# Editing a minibinder against a Shimazuella DUF4286 protein

The binder covers a surface of the Shimazuella DUF4286 family protein where helices lie beside strands. The patch is largely hydrophobic, with a cluster of glutamates at one end and charged loop residues at the other. The binder, a 66-residue minibinder, lays two helices across it.

Target sequence: MYIITLILELTPETDYKQIIEFYEKKIALPSLKIPAIERINCVQLISTPYNDYDTRPLRNLFYQIQISFTSEEAVEEALQMPETMGLIQRFIIFSKCKFHFFVGHEHTFYKEQPE

Starting binder: NKKESEIRFLKIKIEGAEAIIELLRAMIKRRSSSNKKSKKKLEKVIEKFEEMKDELEKELRKVKKQ

The predicted pose of the binder on its target:
Amino acid sequence: MYIITLILELTPETDYKQIIEFYEKKIALPSLKIPAIERINCVQLISTPYNDYDTRPLRNLFYQIQISFTSEEAVEEALQMPETMGLIQRFIIFSKCKFHFFVGHEHTFYKEQPE
Amino acid sequence: NKKESEIRFLKIKIEGAEAIIELLRAMIKRRSSSNKKSKKKLEKVIEKFEEMKDELEKELRKVKKQ
């Protein structure tokens, strides 16, 4: 799977509960109607053991979004749809947090199931 | 104050638009040089976000002059 990961960082302007609710209800759910998107996985980041001065920026990361596509070409197909552009722009306008994007490949390992 | 908060908010929005533009440029850079049609399609998407960024920058300059 081709994965786009978005990690959200707090700013003084951030209402993290409002942004999470808006994303899930108004962005993630409508995005699942886009054929090229296989799934969306969201993780609320609630703590980190790193509290020293050099790790302070990491403490402000509060939410992770992983959007799964079958291929890089599927991302392009999604981006050609007006619905996709609208959703991205609406989230940028609404959110008061910093965005960190990563592109990667998913490797999944499953527990062996006894029969 | 309210003006300073509005300036910070606009800067955050501009950074958001820039982040998606940078992601799209990285996608173009990773593509085979032989797929010119795909690159042009992604460049058109980038243009839309550049327009968004330009409008936000105009608003930022306007707020700073108040």

None of these binders has been made or assayed, so all structures and binding outcomes are computed predictions. Each design is built on the running best, initially the starting binder, and compared with it.

## 1. I12T and K41R

Binder Ile12, in helix 1, rests against target loop residues Thr11, Lys96 and Cys97, while binder Lys41, in helix 2, touches target Gln80. On a quick pass, I12T with K41R seems binding-neutral in the prediction, and neither is kept.

Thr12 loses target Thr11, and Arg41 adds a salt bridge to target Glu76. A small loss and a small gain may cancel, or neither may matter much.

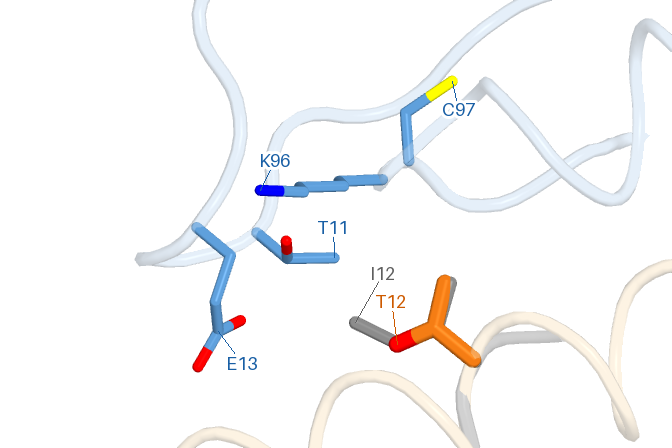
I12T beside target Thr11, Glu13, Lys96 and Cys97, with the old side chain gray, the new one orange and target residues blue. Here and below, any dashes link polar atoms that lie close in one sampled model; only those that persist from model to model count as bonds in the text.

## 2. K13F and F49T

Binder Lys13, in helix 1, touches target Ile93. Binder Phe49, in helix 2, sits among target Met85, Ile88, Gln89 and Ile92. The computed binding call is greatly weakened relative to the running best, and both edits are dropped.

The variant cannot be placed reliably on the target, so its contacts are unknown. A small, polar threonine probably cannot cover the hydrophobic patch as the ring does, although K13F may also contribute.

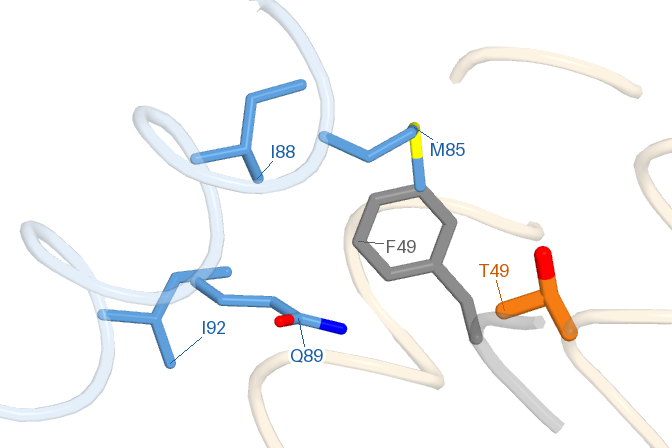
F49T with target Met85, Ile88, Gln89 and Ile92.

## 3. K13M and G16A

In binder helix 1, Lys13 leans on target Ile93, and Gly16 only grazes target Ile92 and Phe99. After these edits the modelled interface is plausibly less stable, so the running best stands.

Met13 retains Ile93, and Ala16 settles against Ile92 and Phe99. The added contact does not explain the decline, and this design cannot separate the two edits.

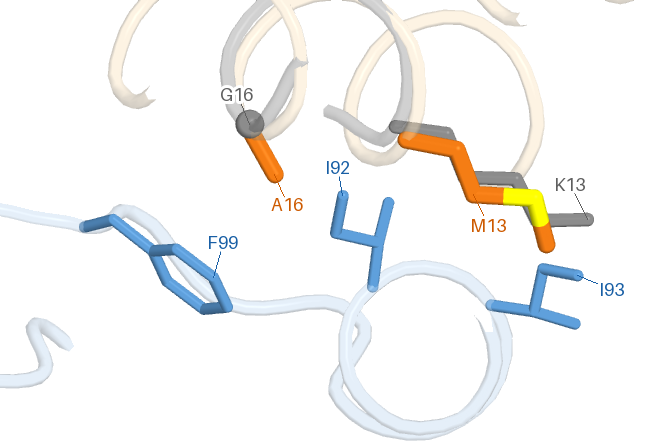
K13M and G16A with target Ile92, Ile93 and Phe99.

## 4. K41G

Binder Lys41 lies against Gln80 on a target helix. Introduced into the binder, K41G gives a predicted affinity that is improved, and this becomes the running best.

Gly41 hardly reaches Gln80, but binder Phe9 now meets target Glu13, and binder Leu23 meets target Val103. Glycine usually costs helix stability, so the gain may come from the binder settling differently once the long side chain is gone.

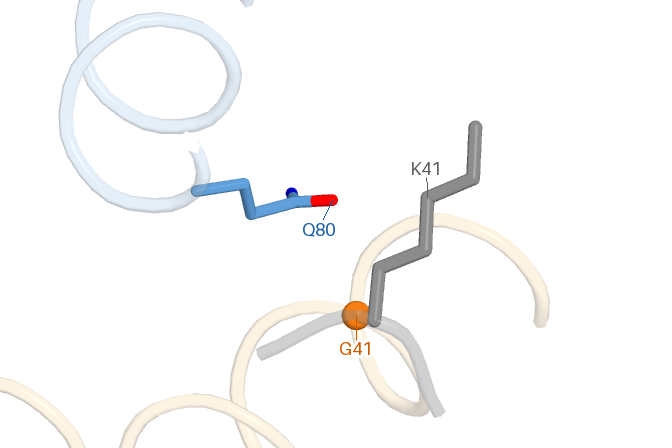
K41G with target Gln80.

## 5. F9D and F49Y

Binder Phe9, in helix 1, contacts target Glu13 and Lys96, and binder Phe49 contacts target Met85, Ile88 and Gln89. Were the binder to take on both edits, the expected result would be no change in binding. Neither is carried forward.

Tyr49 keeps the same partners, suggesting that the site accepts either aromatic ring. Asp9 leaves Glu13 and touches Lys96 without forming a salt bridge.

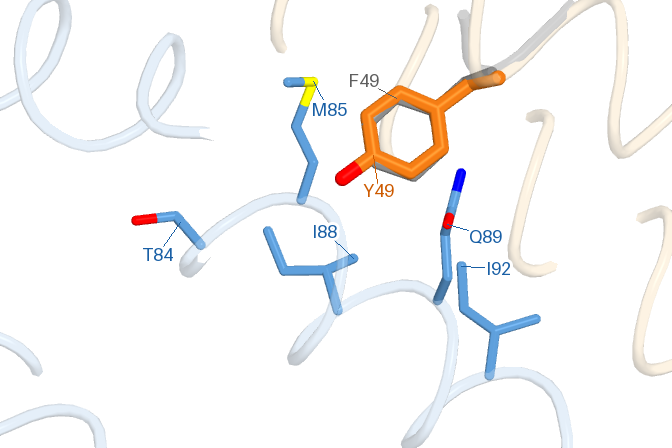
F49Y with target Thr84, Met85, Ile88, Gln89 and Ile92.

## 6. S32A

Binder Ser32, in helix 1, makes no lasting contact with the target. The short version of the prediction for S32A: likely no change. The running best stays as it is.

Ala32 is also clear of the target. Alanine generally suits a helix better than serine, but that seems to matter little here.

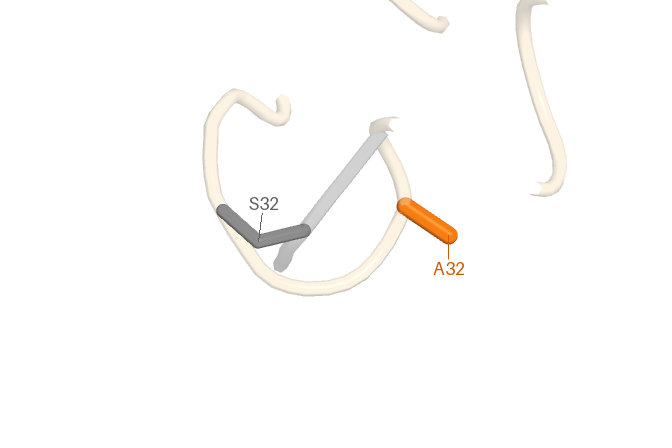
S32A, with no target residue near enough to draw.

## 7. M27V and R31N

In binder helix 1, Met27 touches target Val75 and Leu79, and Arg31 forms salt bridges with target Glu72, Glu73 and Glu76. At a glance, the pair seems neutral for predicted binding, and it is not kept.

Val27 retains only Leu79, and Asn31 touches Glu76 with no charge pairing. These salt bridges may be worth little, as is common near solvent, or new hydrogen bonds from binder Ser5 to target Glu13 and binder Ser38 to target Gln80 may compensate.

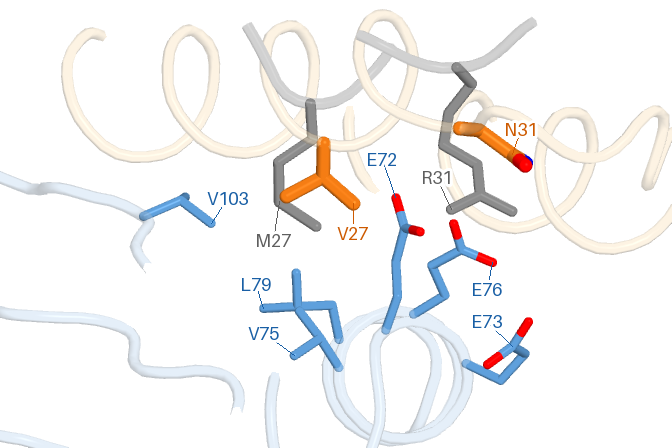
R31N and M27V with target Glu72, Glu73, Val75, Glu76, Leu79 and Val103.

## 8. F9E and S32A

Binder Phe9 lies against target Glu13 and Lys96, while binder Ser32 is off the interface. The computed call is improved binding relative to the running best, and both edits are carried forward.

Glu9 keeps both contacts and forms a salt bridge with Lys96, despite the like charge of Glu13 nearby. Ala32 stays off the target and is neutral alone in design 6, so F9E is the likely cause. Glutamate's extra length may allow a pairing that aspartate misses in design 5.

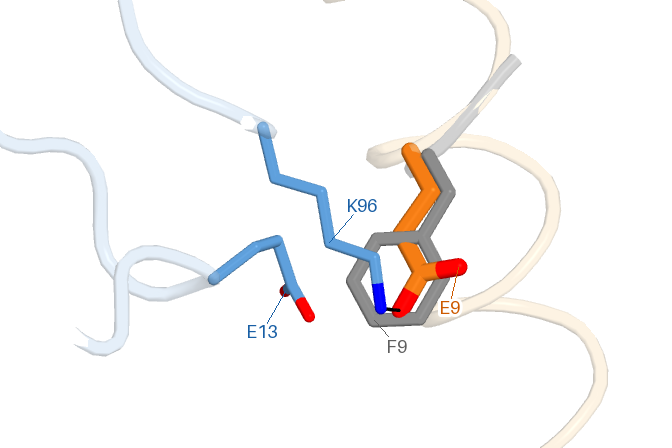
F9E with target Glu13 and Lys96.

## 9. R8N and V45F

Binder Arg8, in helix 1, forms a salt bridge with target Glu13. Binder Val45, in helix 2, touches target Gln80 and Met85. The predicted interface after these edits is plausibly less stable, and both are discarded.

Asn8 still touches Glu13 but loses the bridge. Phe45 leaves Gln80 and spreads over target Leu79, Thr84, Met85 and Ile88. The lost charge pair, the ring's bulk or both could be responsible.

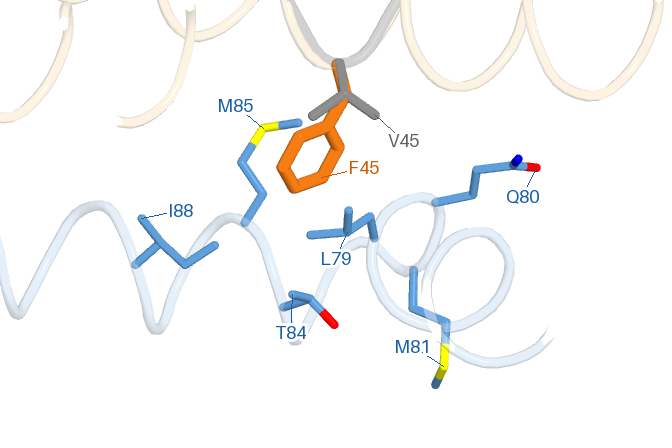
V45F with target Leu79, Gln80, Met81, Thr84, Met85 and Ile88.

## 10. E9Q and A17L

In binder helix 1, Glu9 pairs with target Lys96, and Ala17 just brushes target Ile92. Together, the edits give a predicted affinity that is severely compromised, so the running best is unchanged.

Gln9 touches target Glu13 and Lys96 without the salt bridge. Leu17 presses on Ile92, while binder Ile20 loses target Ile88 and binder Phe49 loses target Gln89. The missing charge probably costs something, and leucine may wedge the interface out of position, but their shares are unresolved.

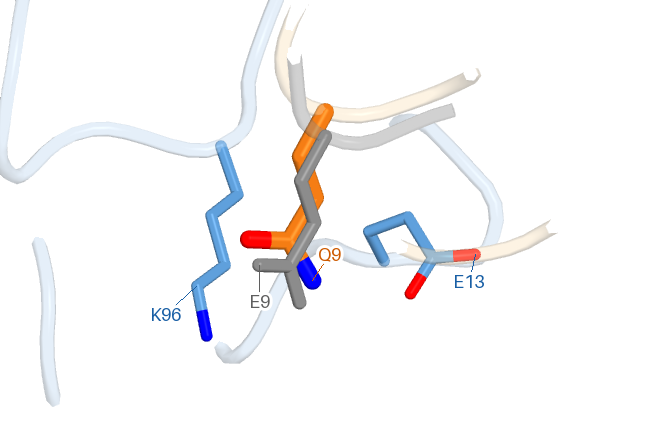
E9Q with target Glu13 and Lys96.

## 11. G16A

Binder Gly16 makes only glancing contact with target Ile92 and Phe99. Were the binder to take on G16A alone, the predicted result would be no change in binding. Glycine stays.

The new methyl group fits against both residues without evident benefit. This points to K13M as the likelier liability in design 3, although the running best has changed since then.

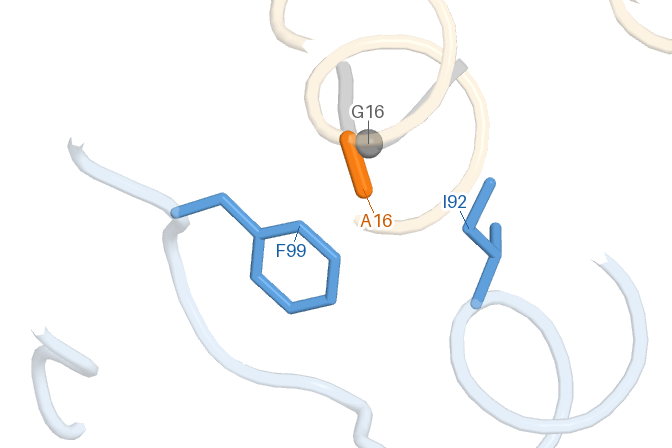
G16A with target Ile92 and Phe99.

## 12. I20K and R31H

Binder Ile20, in helix 1, sits against target Ile88 and Phe101, and binder Arg31 pairs with target Glu72, Glu73 and Glu76. The short version for this pair: predicted binding is likely far worse. Neither edit is kept.

No dependable bound arrangement emerges, so there are no new contacts to read. Since design 7 tolerates losing Arg31, suspicion falls on I20K, which would bury a charge among hydrophobic side chains.

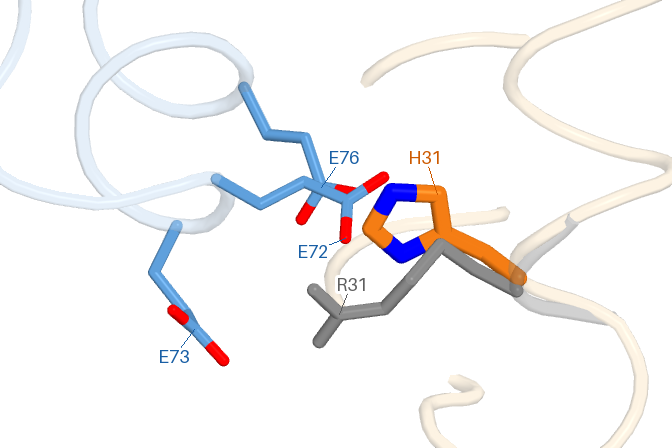
R31H, laid onto the earlier design's pose, with target Glu72, Glu73 and Glu76.

## 13. I20V and M27L

Binder Ile20 contacts target Ile88 and Phe101, and binder Met27 contacts target Val75 and Leu79. On a quick pass, the edits seem to help predicted binding, and the design becomes the running best.

Val20 keeps both partners, while Leu27 shifts to Val103 on a target strand. Binder Phe49 also regains target Ile92. These compact hydrophobic side chains may let the helices seat better, though neither edit can be credited alone.

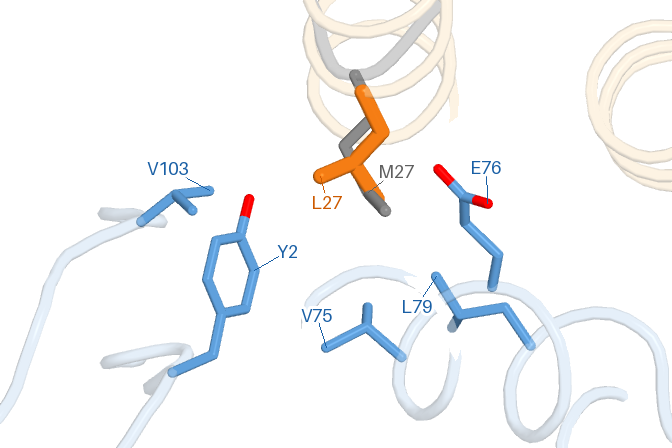
M27L with target Tyr2, Val75, Glu76, Leu79 and Val103.

## 14. S38T and L56F

In binder helix 2, Ser38 hydrogen-bonds to target Glu76, and Leu56 scarcely reaches target Ile93. The modelled interface afterwards is plausibly as stable as before, and the edits are left behind.

Thr38 trades the hydrogen bond for simple contact with Glu76, and Phe56 only skims target Ile92 and Ile93. Both positions appear peripheral.

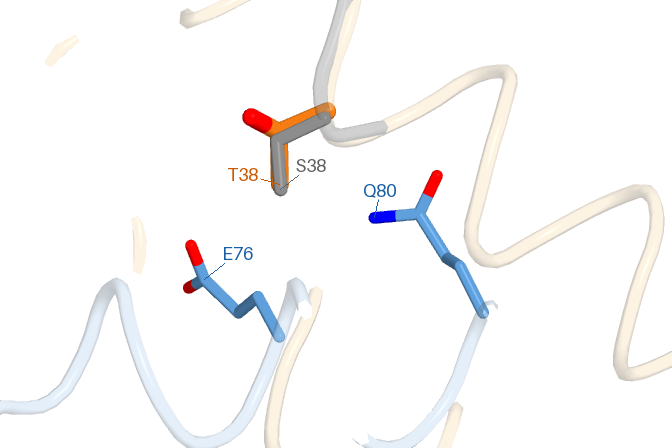
S38T with target Glu76 and Gln80.

## 15. S5I and R31P

Near opposite ends of binder helix 1, Ser5 hydrogen-bonds to target Glu13, and Arg31 touches target Glu72 and pairs with target Glu76. With both edits introduced, predicted affinity is conserved. The running best stands.

Neither Ile5 nor Pro31 holds a contact with the target. Binder Arg30 gains contact with target Glu72, and binder Ser38 bonds to target Gln80, perhaps compensating. Proline may be tolerated because it falls late in the helix.

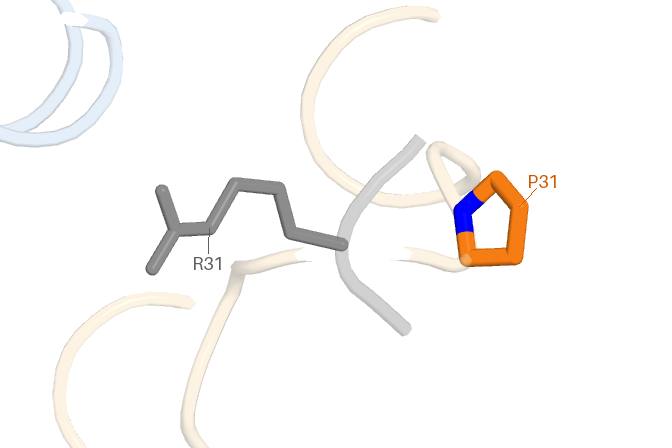
R31P, with the old binder laid onto the new pose and no target residue near enough to draw.

## 16. E9F and R31D

Binder Glu9 forms a salt bridge with target Lys96, as binder Arg31 does with target Glu76. Were the binder to take on these edits, the expected result would be weaker binding, so both are dropped.

Phe9 touches Lys96 without charge pairing, and Asp31 puts a negative charge beside target Glu72 and Glu76. Undoing F9E probably hurts, and repulsion at position 31 may add to the cost.

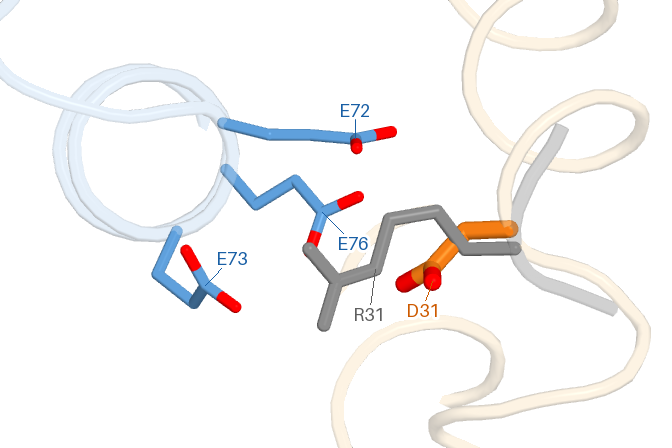
R31D with target Glu72, Glu73 and Glu76.

## 17. I12E and L24W

In binder helix 1, Ile12 nestles among target Thr11, Glu13, Lys96 and Cys97, and Leu24 touches target Leu79. In short, the prediction is that binding is likely far worse. Neither edit is carried forward.

Glu12 hydrogen-bonds to Thr11 but loses Lys96 and Cys97 and sits near the like-charged Glu13. Trp24 bonds to the Leu79 backbone and reaches target Ile88. Repulsion and lost loop contact plausibly outweigh these gains, though tryptophan's bulk may also hurt.

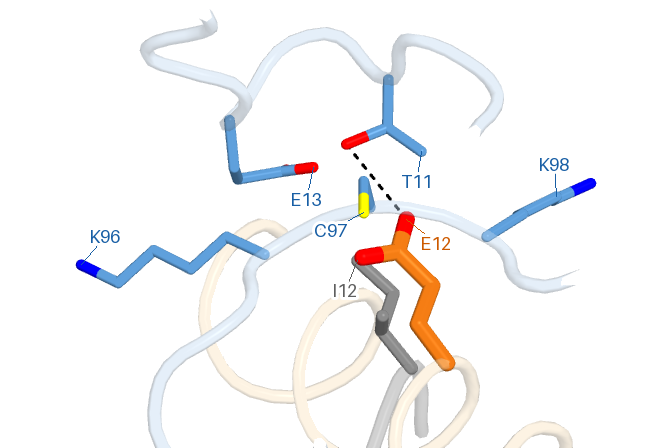
I12E with target Thr11, Glu13, Lys96, Cys97 and Lys98.

## The overall best

Design 13 is the overall best, carrying F9E, I20V, M27L, S32A and K41G. It is predicted to bind far better than the starting binder, and its interface is modelled with confidence.

Final binder: NKKESEIRELKIKIEGAEAVIELLRALIKRRASSNKKSKKGLEKVIEKFEEMKDELEKELRKVKKQ

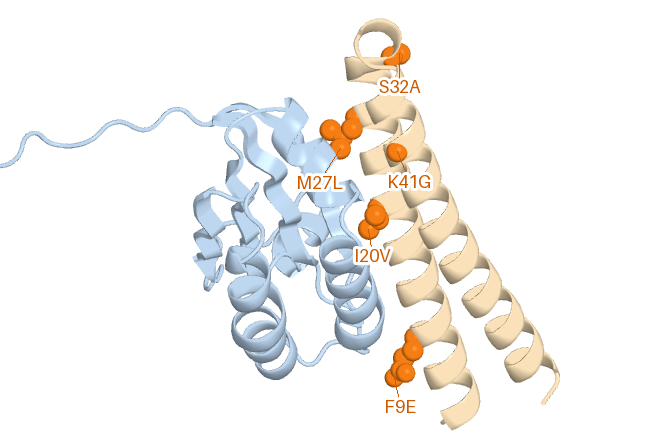
The final complex, with the target pale blue, the binder pale orange and side chains that differ from the start as orange spheres.

## What this target wants from a binder

The predictions favor a hydrophobic centre built from modest side chains. Binder Ala19, Val20, Leu23, Leu24 and Leu27 together cover target Ile4, Leu79, Ile88, Phe101 and Val103. On helix 2, an aromatic residue at binder position 49, flanked by Val45 and Met52, covers the target's helical face from Met85 to Ile93.

At the target loops, they favor binder Glu9 paired with target Lys96, alongside binder Arg8 paired with target Glu13 and an uncharged residue such as isoleucine at binder position 12. Glycine is preferred to lysine at binder position 41. Binder positions 5, 32, 38 and 56 tolerate the edits tried, and position 31 can give up its salt bridges.

The predictions argue against charge at binder position 20, a small polar residue at 49, acids at 12 or 31, extra bulk at 17, 24 or 45, and hydrophobic replacements for Lys13. Each of these warnings comes from paired edits and remains an inference. Added contact alone is a poor guide to predicted binding on this surface.